# Side-chain replacements in a nanobody against a DUF1488 domain-containing protein

Target, a DUF1488 domain-containing protein: MKSIEFPAGTPRYCAADLTLTCTASVDGTYACYAVTAEALEEHFGARSWRQEDLLQAMETHRGTIEDMARSLFKLTDSHDIVLRSGHFRFGM

Starting nanobody, numbered sequentially along the chain like the target: QLQLVESGGGLVQAGGSMRLSCAASGTIANYIVGWHRQAPGKQRELVAKIVSDLTTYDDSVKGRFTISRDNTKNTVYLQMNSLKVEDTAVYYCAALDMLNPDRDYWGQGTQVTVSS

Backbone model:
């Protein structure tokens, strides 16, 4: 069973990729996940794709987003994953 | 192409229990699998989902319904206890590929009717 942790911290904005990136730890080793601006707007209430609005949506729904990241880390050997709008289409 | 077949639906008295099965034509280990339902005249709604070993439930069914998975049989179950008339609906199994999350697959549905 993998040990997956999510340290507290401000997500890093990447304008080129239109993502927020957060640090994670998988079995004590550095990992990260990105969340796309489209996912934050479509599913988590971001008012625009500006950095401020994306960060607000991320922090308001951090737990739900981390749950999805945890699930994907458990299913893959990658330590660098991307959460896209499609991952959240079923809701909740 | 993944195929999903639901079974286990039927008529049950209020307060009763029923177990639905969703058999997949291939491995579902990398999928989000959800049970959705649609009552007459209403929108389809997610009831429960399972991703890896993480389960999530709609508030209307928490404590009454349990989703589970048997990877050796490529099957997902919905155990429904303490059934209410308002649980009457067609129940659909759906799967979403986490590696290609724009693609989803749906079963044909199974009717659950809860009589008073």
């Amino acid at each position: 069973m993998k040990s997956i942790e999510f340290p507290a911290g401000t997500p890093r904005y990447c304008a080129a990729d239109l993502t927020l990136t957060c640090t994670a730890s998988v079995d004590g080793t550095y990992a990260c996940y990105a969340v796309t601006a489209e996912a934050l707007e479509e599913h988590f209430g971001a008012r625009s794709w500006r950095q401020e609005d994306l960060l607000q949506a991320m922090e308001t729904h951090r737990g739900t987003i981390e749950d999805m990241a945890r699930s994907l880390f458990k299913l893959t050997d990658s330590h660098d994953i991307v959460l896209r709008s499609g991952h959240f289409r079923f809701g909740m | 192409q993944l195929q999903l077949v639901e079974s286990g639906g039927g008529l049950v008295q209020a307060g009763g229990s029923m177990r639905l099965s969703c058999a997949a034509s291939g491995t579902i280990a990398n999928y989000i699998v959800g049970w959705h339902r649609q009552a007459p005249g209403k929108q389809r709604e997610l009831v429960a989902k399972i991703v890896s070993d993480l389960t999530t439930y709609d508030d209307s069914v928490k404590g009454r319904f349990t989703i589970s998975r048997d990877n050796t049989k490529n099957t997902v179950y919905l155990q429904m206890n303490s059934l209410k008339v308002e649980d009457t609906a067609v129940y659909y199994c759906a799967a979403l590929d986490m590696l290609n999350p724009d693609r989803d697959y749906w079963g044909q549905g199974t009717q659950v009717t809860v009589s008073s």

All structures here were computed, and every statement about binding is a prediction drawn from them, not a measurement.

1. K49H and L96Q together were expected to reduce affinity relative to the starting design, which remained the baseline. In CDR2, H49 traded lysine's hydrogen bond to the target's G91 backbone for contact with M92. In CDR3, Q96 kept target F90 and hydrogen-bonded to the G86 backbone, but lost leucine's contact with R89. Either replacement could have been responsible.

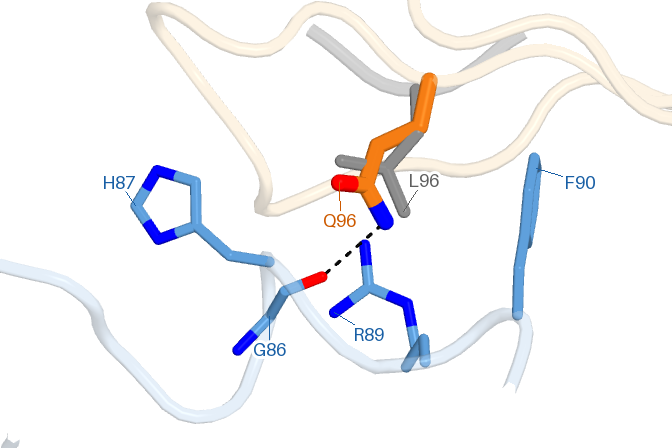
L96Q beside target G86, R89 and F90, with the old side chain in gray, the new one in orange and target residues in blue. These views use one predicted model apiece and draw its polar contacts as dashes; a bond that most other predictions lack is treated as absent in the text.

2. G34W with M98K was expected to reduce affinity sharply. G34 in CDR1 had only grazed target F90, whereas M98 in CDR3 had nestled against target S71, L72, L75 and H87. A charge may suit that largely nonpolar patch poorly, but the variant could not be placed reliably on the target, leaving the cause uncertain.

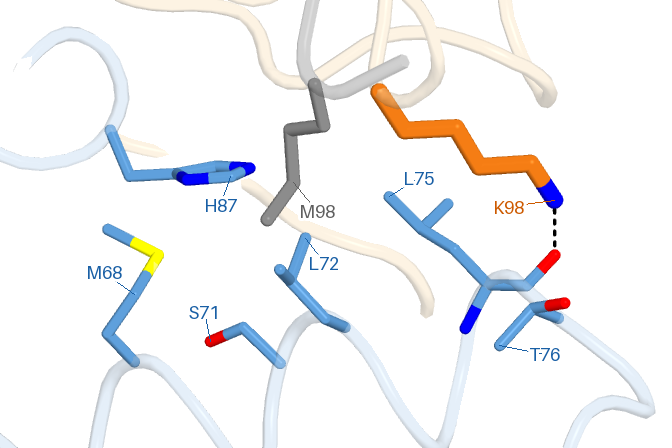
M98K with target S71, L72, L75 and H87.

3. K49L left predicted affinity about the same and was not kept. Leucine gave up the hydrogen bond to target G91 and leaned on F90 instead, suggesting that the bond was dispensable or that nonpolar contact compensated for it.

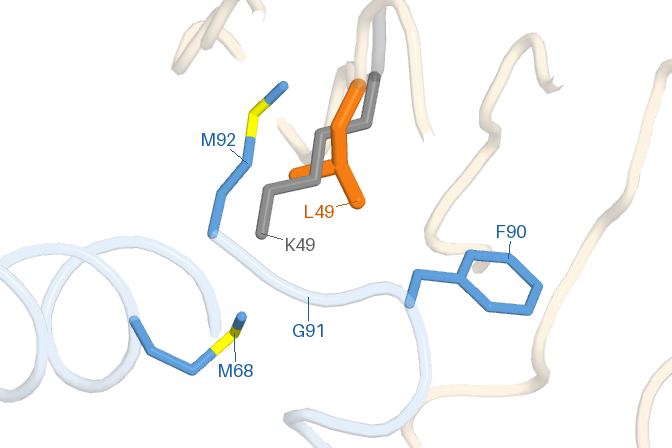
K49L near target F90, G91 and M92.

4. D104A was expected to make little difference to affinity, and the baseline stood. This CDR3 position lost its salt bridge to target R89, although alanine still touched the arginine. Charge pairs near a protein's surface often contribute little because water competes for both partners.

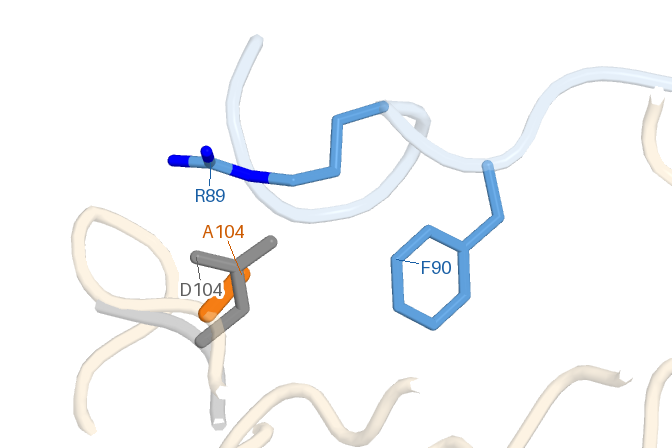
D104A beside target R89 and F90.

5. Combining A95I and P101Q in CDR3 was expected to reduce affinity greatly. Position 95 still only brushed target F90, and Q101 retained proline's contacts with target G86 and H87 and its backbone hydrogen bond to R89. However, R89 lost a hydrogen bond to the binder's D102 backbone and its packing with D104, so the loop may have shifted.

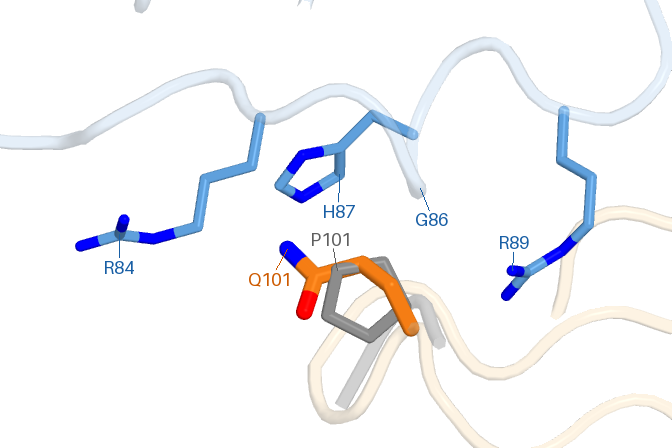
P101Q with target G86, H87 and R89.

6. G34R with A94F brought a large predicted reduction in affinity. R34 merely skimmed target residues R89 to M92. F94 touched target F90 as alanine had, but the binder's I32, H36 and L46 all lost that ring. The added bulk probably crowded F90 out of its seat.

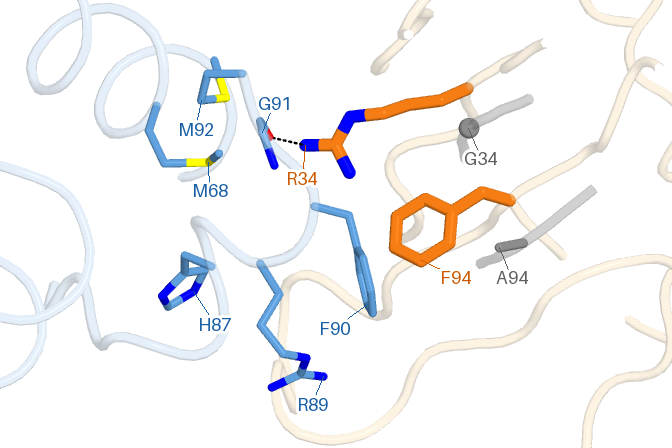
G34R and A94F near target R89, F90, G91 and M92.

7. N30S with L96F was expected to enhance affinity, and this variant became the baseline. Position 30 in CDR1 stayed at the fringe of target L75. F96 kept leucine's contacts with target R89 and F90 and also reached G86 and H87. That broader coverage may have helped, although the two replacements were not separated.

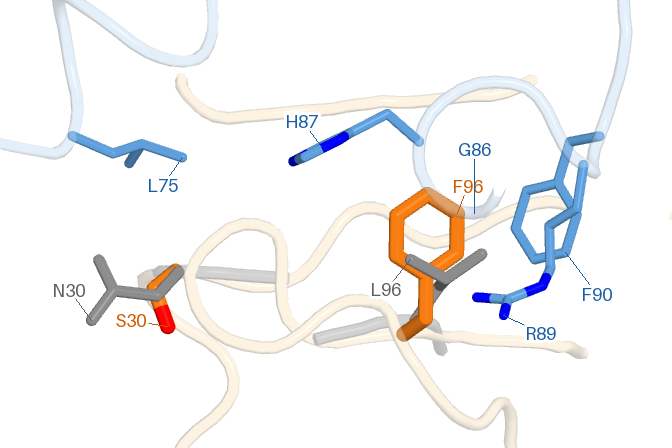
L96F and N30S with target L75, G86, H87, R89 and F90.

8. Y57V plus M98T was expected to reduce affinity and was dropped. Position 57 in CDR2 hardly reached target M92 in either form. T98 retained target L72, L75 and the backbone hydrogen bond to H87, but lost methionine's packing against M68, S71 and H87. Threonine was plausibly too short to cover this helical surface.

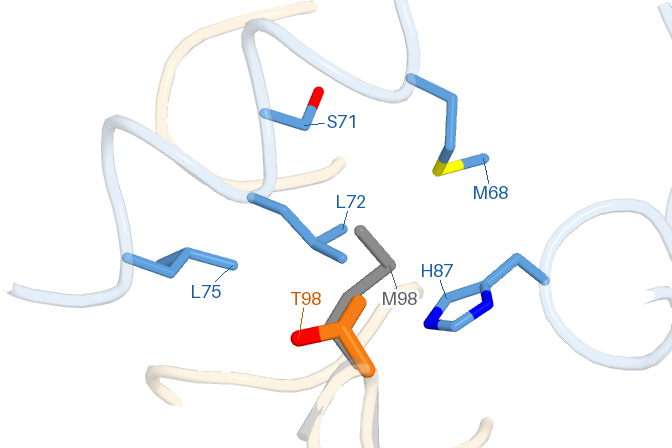
M98T among target M68, S71, L72, L75 and H87.

9. With K49F and P101Y, expected affinity was essentially unchanged, and neither was adopted. F49 exchanged the hydrogen bond to target G91 for contacts with M68, F90 and M92. Y101 added target R84 and hydrogen-bonded to the G86 backbone, while the bond to R89 disappeared. The binder's F96 also lost target H87 and F90, so gains and losses may have cancelled.

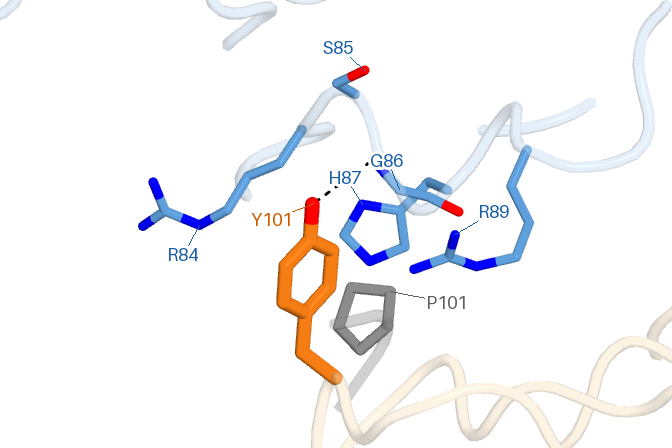
P101Y near target R84, G86, H87 and R89.

10. F96I alone was expected to enhance affinity and entered the baseline. Isoleucine held target R89 and F90 while giving up G86 and H87. Elsewhere, among other shifts, the binder's I32 gained target H87 and its V51 gained target M68. A compact, β-branched side chain may have let neighboring residues settle better, even though it covered less surface itself.

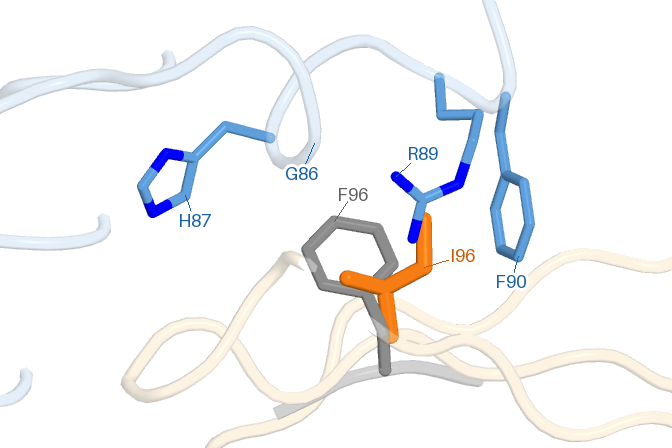
F96I beside target G86, H87, R89 and F90.

11. S30N and N100D had no clear effect on predicted affinity, so the baseline held. Serine and asparagine at position 30 both rested against target L75, and position 100 in CDR3 made no lasting contact either way. This hinted that N30S had contributed little to the seventh variant.

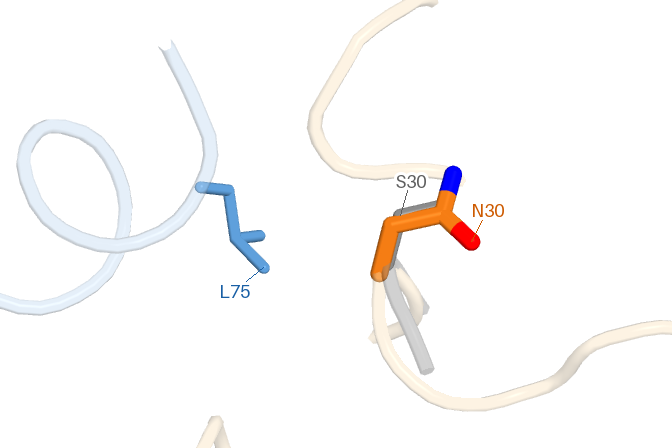
S30N next to target L75.

12. The pair A29T and I96L was expected to reduce affinity and was set aside. T29 in CDR1 gained only a glancing contact with target L75. Leucine at 96 still met target R89 and F90, but the binder's I32 and V51 lost the contacts they had gained with isoleucine. Side-chain shape at 96 thus seemed important, though A29T may have contributed.

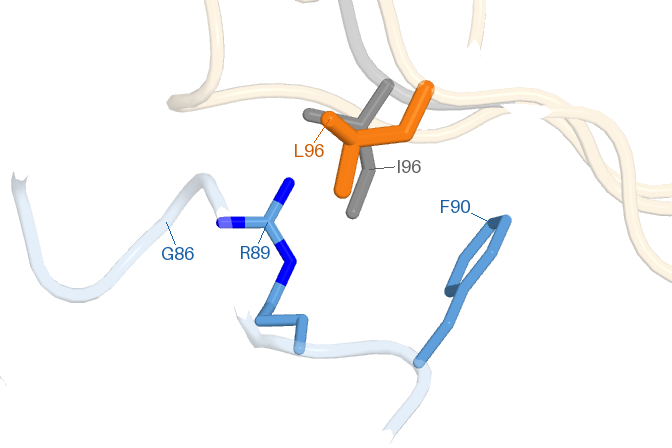
I96L with target G86, R89 and F90.

13. A94Y by itself was expected to reduce affinity severely. Tyrosine touched target F90 as alanine had, and the binder's W106 now reached it too, but I32 and L46 lost that ring, and I32 also lost target M68. Echoing the variant containing A94F, this suggested that a small residue at 94 leaves room for F90.

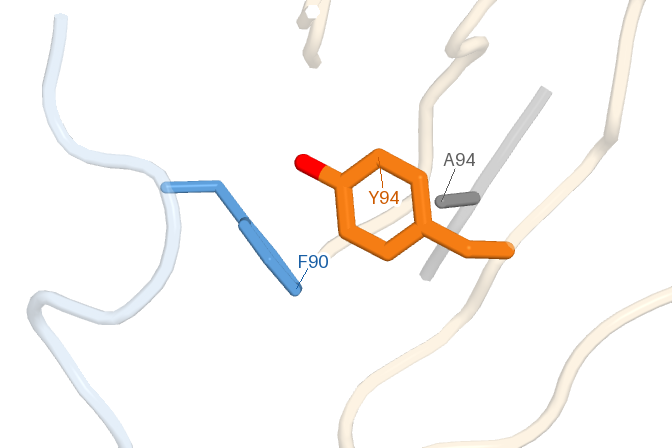
A94Y next to target F90.

14. V51I with M98L lowered predicted affinity and was not retained. I51 in CDR2 lay against target M68, as valine had. L98 kept target L72 and L75 and added packing with M68 and H87, but lost S71. The binder's I32 also parted from target M68. These mixed changes did not single out either replacement.

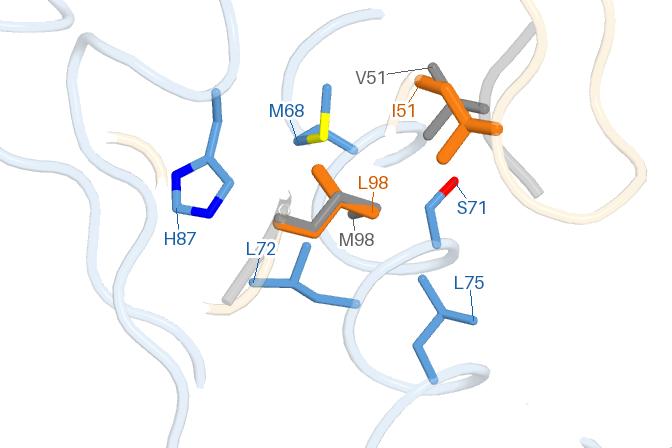
M98L and V51I among target M68, S71, L72, L75 and H87.

15. M98L on its own was also expected to reduce affinity, so methionine stayed. Leucine preserved the backbone hydrogen bond to target H87 but again lost S71, and the binder's V51 lost target M68. Methionine's long, flexible, unbranched chain probably followed this surface better than a branched one.

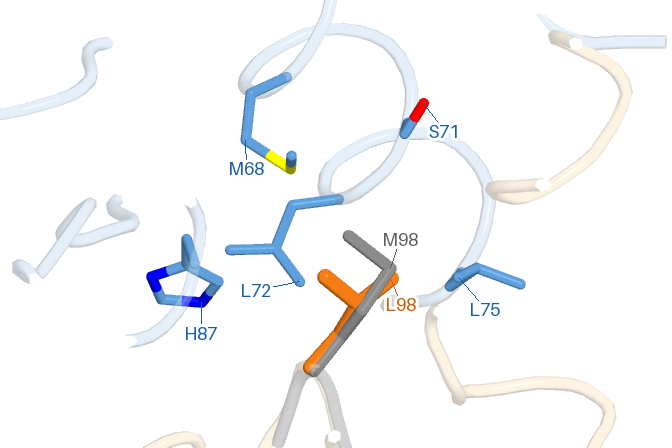
M98L with target M68, S71, L72, L75 and H87.

16. G34F and V51Y were expected to leave affinity roughly level and were not carried forward. F34 pressed against target F90, which lost the binder's I32 and A94 but gained W106. Y51 added target S71 to valine's M68 contact, while the salt bridge from binder D53 to target K74 broke. Bulk at 34 therefore appeared tolerable, at least in this pairing.

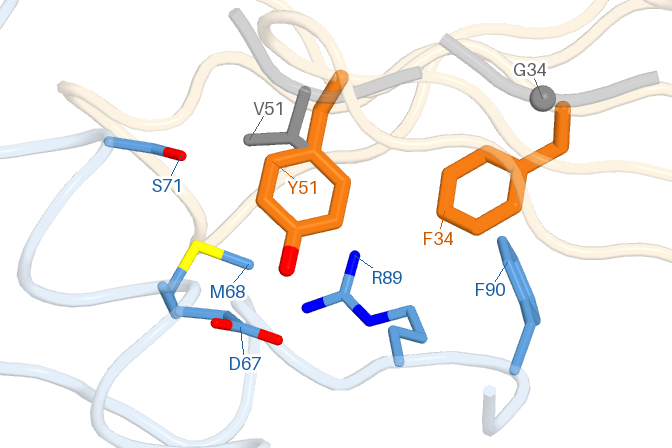
V51Y and G34F near target M68, S71 and F90.

17. Y57F with R103K left both predicted affinity and the baseline much as they were. Before and after, position 57 only grazed target M92, and position 103 in CDR3 only grazed target R89. Conservative replacements at the rim presumably had little to alter.

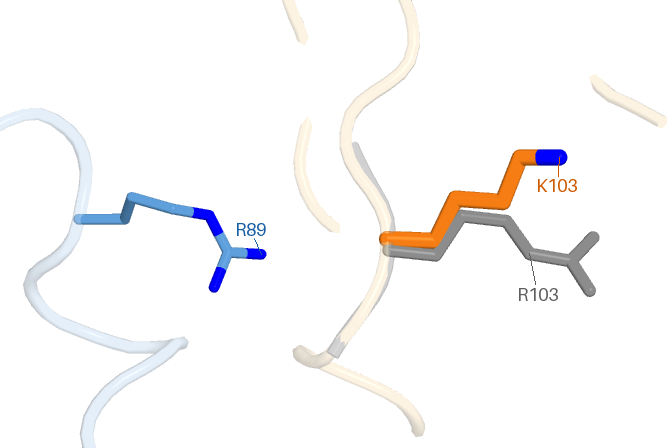
R103K beside target R89.

18. S30L and S52V were expected to enhance affinity, and both were kept. L30 met target L75 as serine had, now pairing two hydrophobic side chains. V52 in CDR2 retained target S71 and added K74, whose long aliphatic stem can accommodate a nonpolar neighbor. Better hydrophobic contact along this helix was a plausible cause, though each replacement's share was unknown.

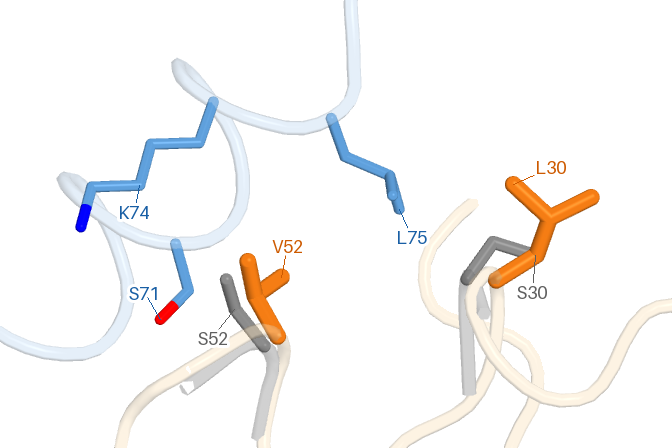
S52V and S30L with target S71, K74 and L75.

This last variant was the best overall. It differed from the start by N30L, S52V and L96I, which together were expected to enhance affinity greatly.

Final nanobody: QLQLVESGGGLVQAGGSMRLSCAASGTIALYIVGWHRQAPGKQRELVAKIVVDLTTYDDSVKGRFTISRDNTKNTVYLQMNSLKVEDTAVYYCAAIDMLNPDRDYWGQGTQVTVSS

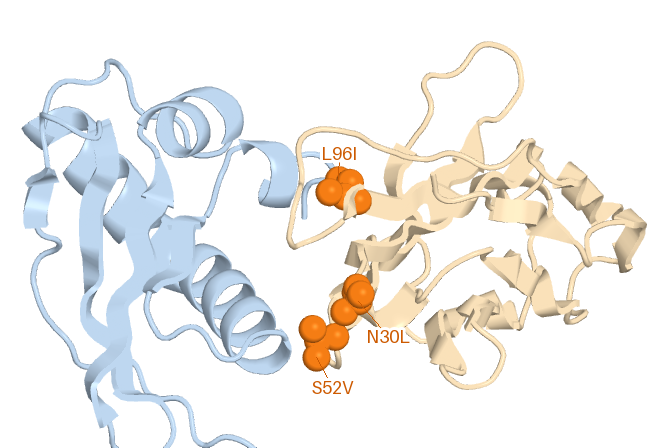
The whole final complex, with the target in pale blue, the binder in pale orange and the side chains that differ from the start as orange spheres.

Against this target, the predictions favor a binder that cradles F90 without crowding it. The binder's I32, A94 and I96, with framework residues H36 and L46, supplied that cradle. Position 94 did best as a small alanine, and position 96 as isoleucine, ahead of phenylalanine and apparently leucine.

They also favor nonpolar side chains along the target helix from M68 to L75, supplied by the binder's L30, V51, V52 and M98. Every variant that replaced this methionine fared worse. Backbone hydrogen bonds from binder M98 to target H87 and from binder P101 to target R89 accompanied the packing, whereas the polar side-chain contacts of the binder's K49 and D104 could each be removed at little predicted cost.

The changes to avoid are aromatic bulk at 94 and shorter, branched or charged side chains at 98. A replacement is best judged by what happens to its neighbors too, since extra contacts at one position often came with losses at another.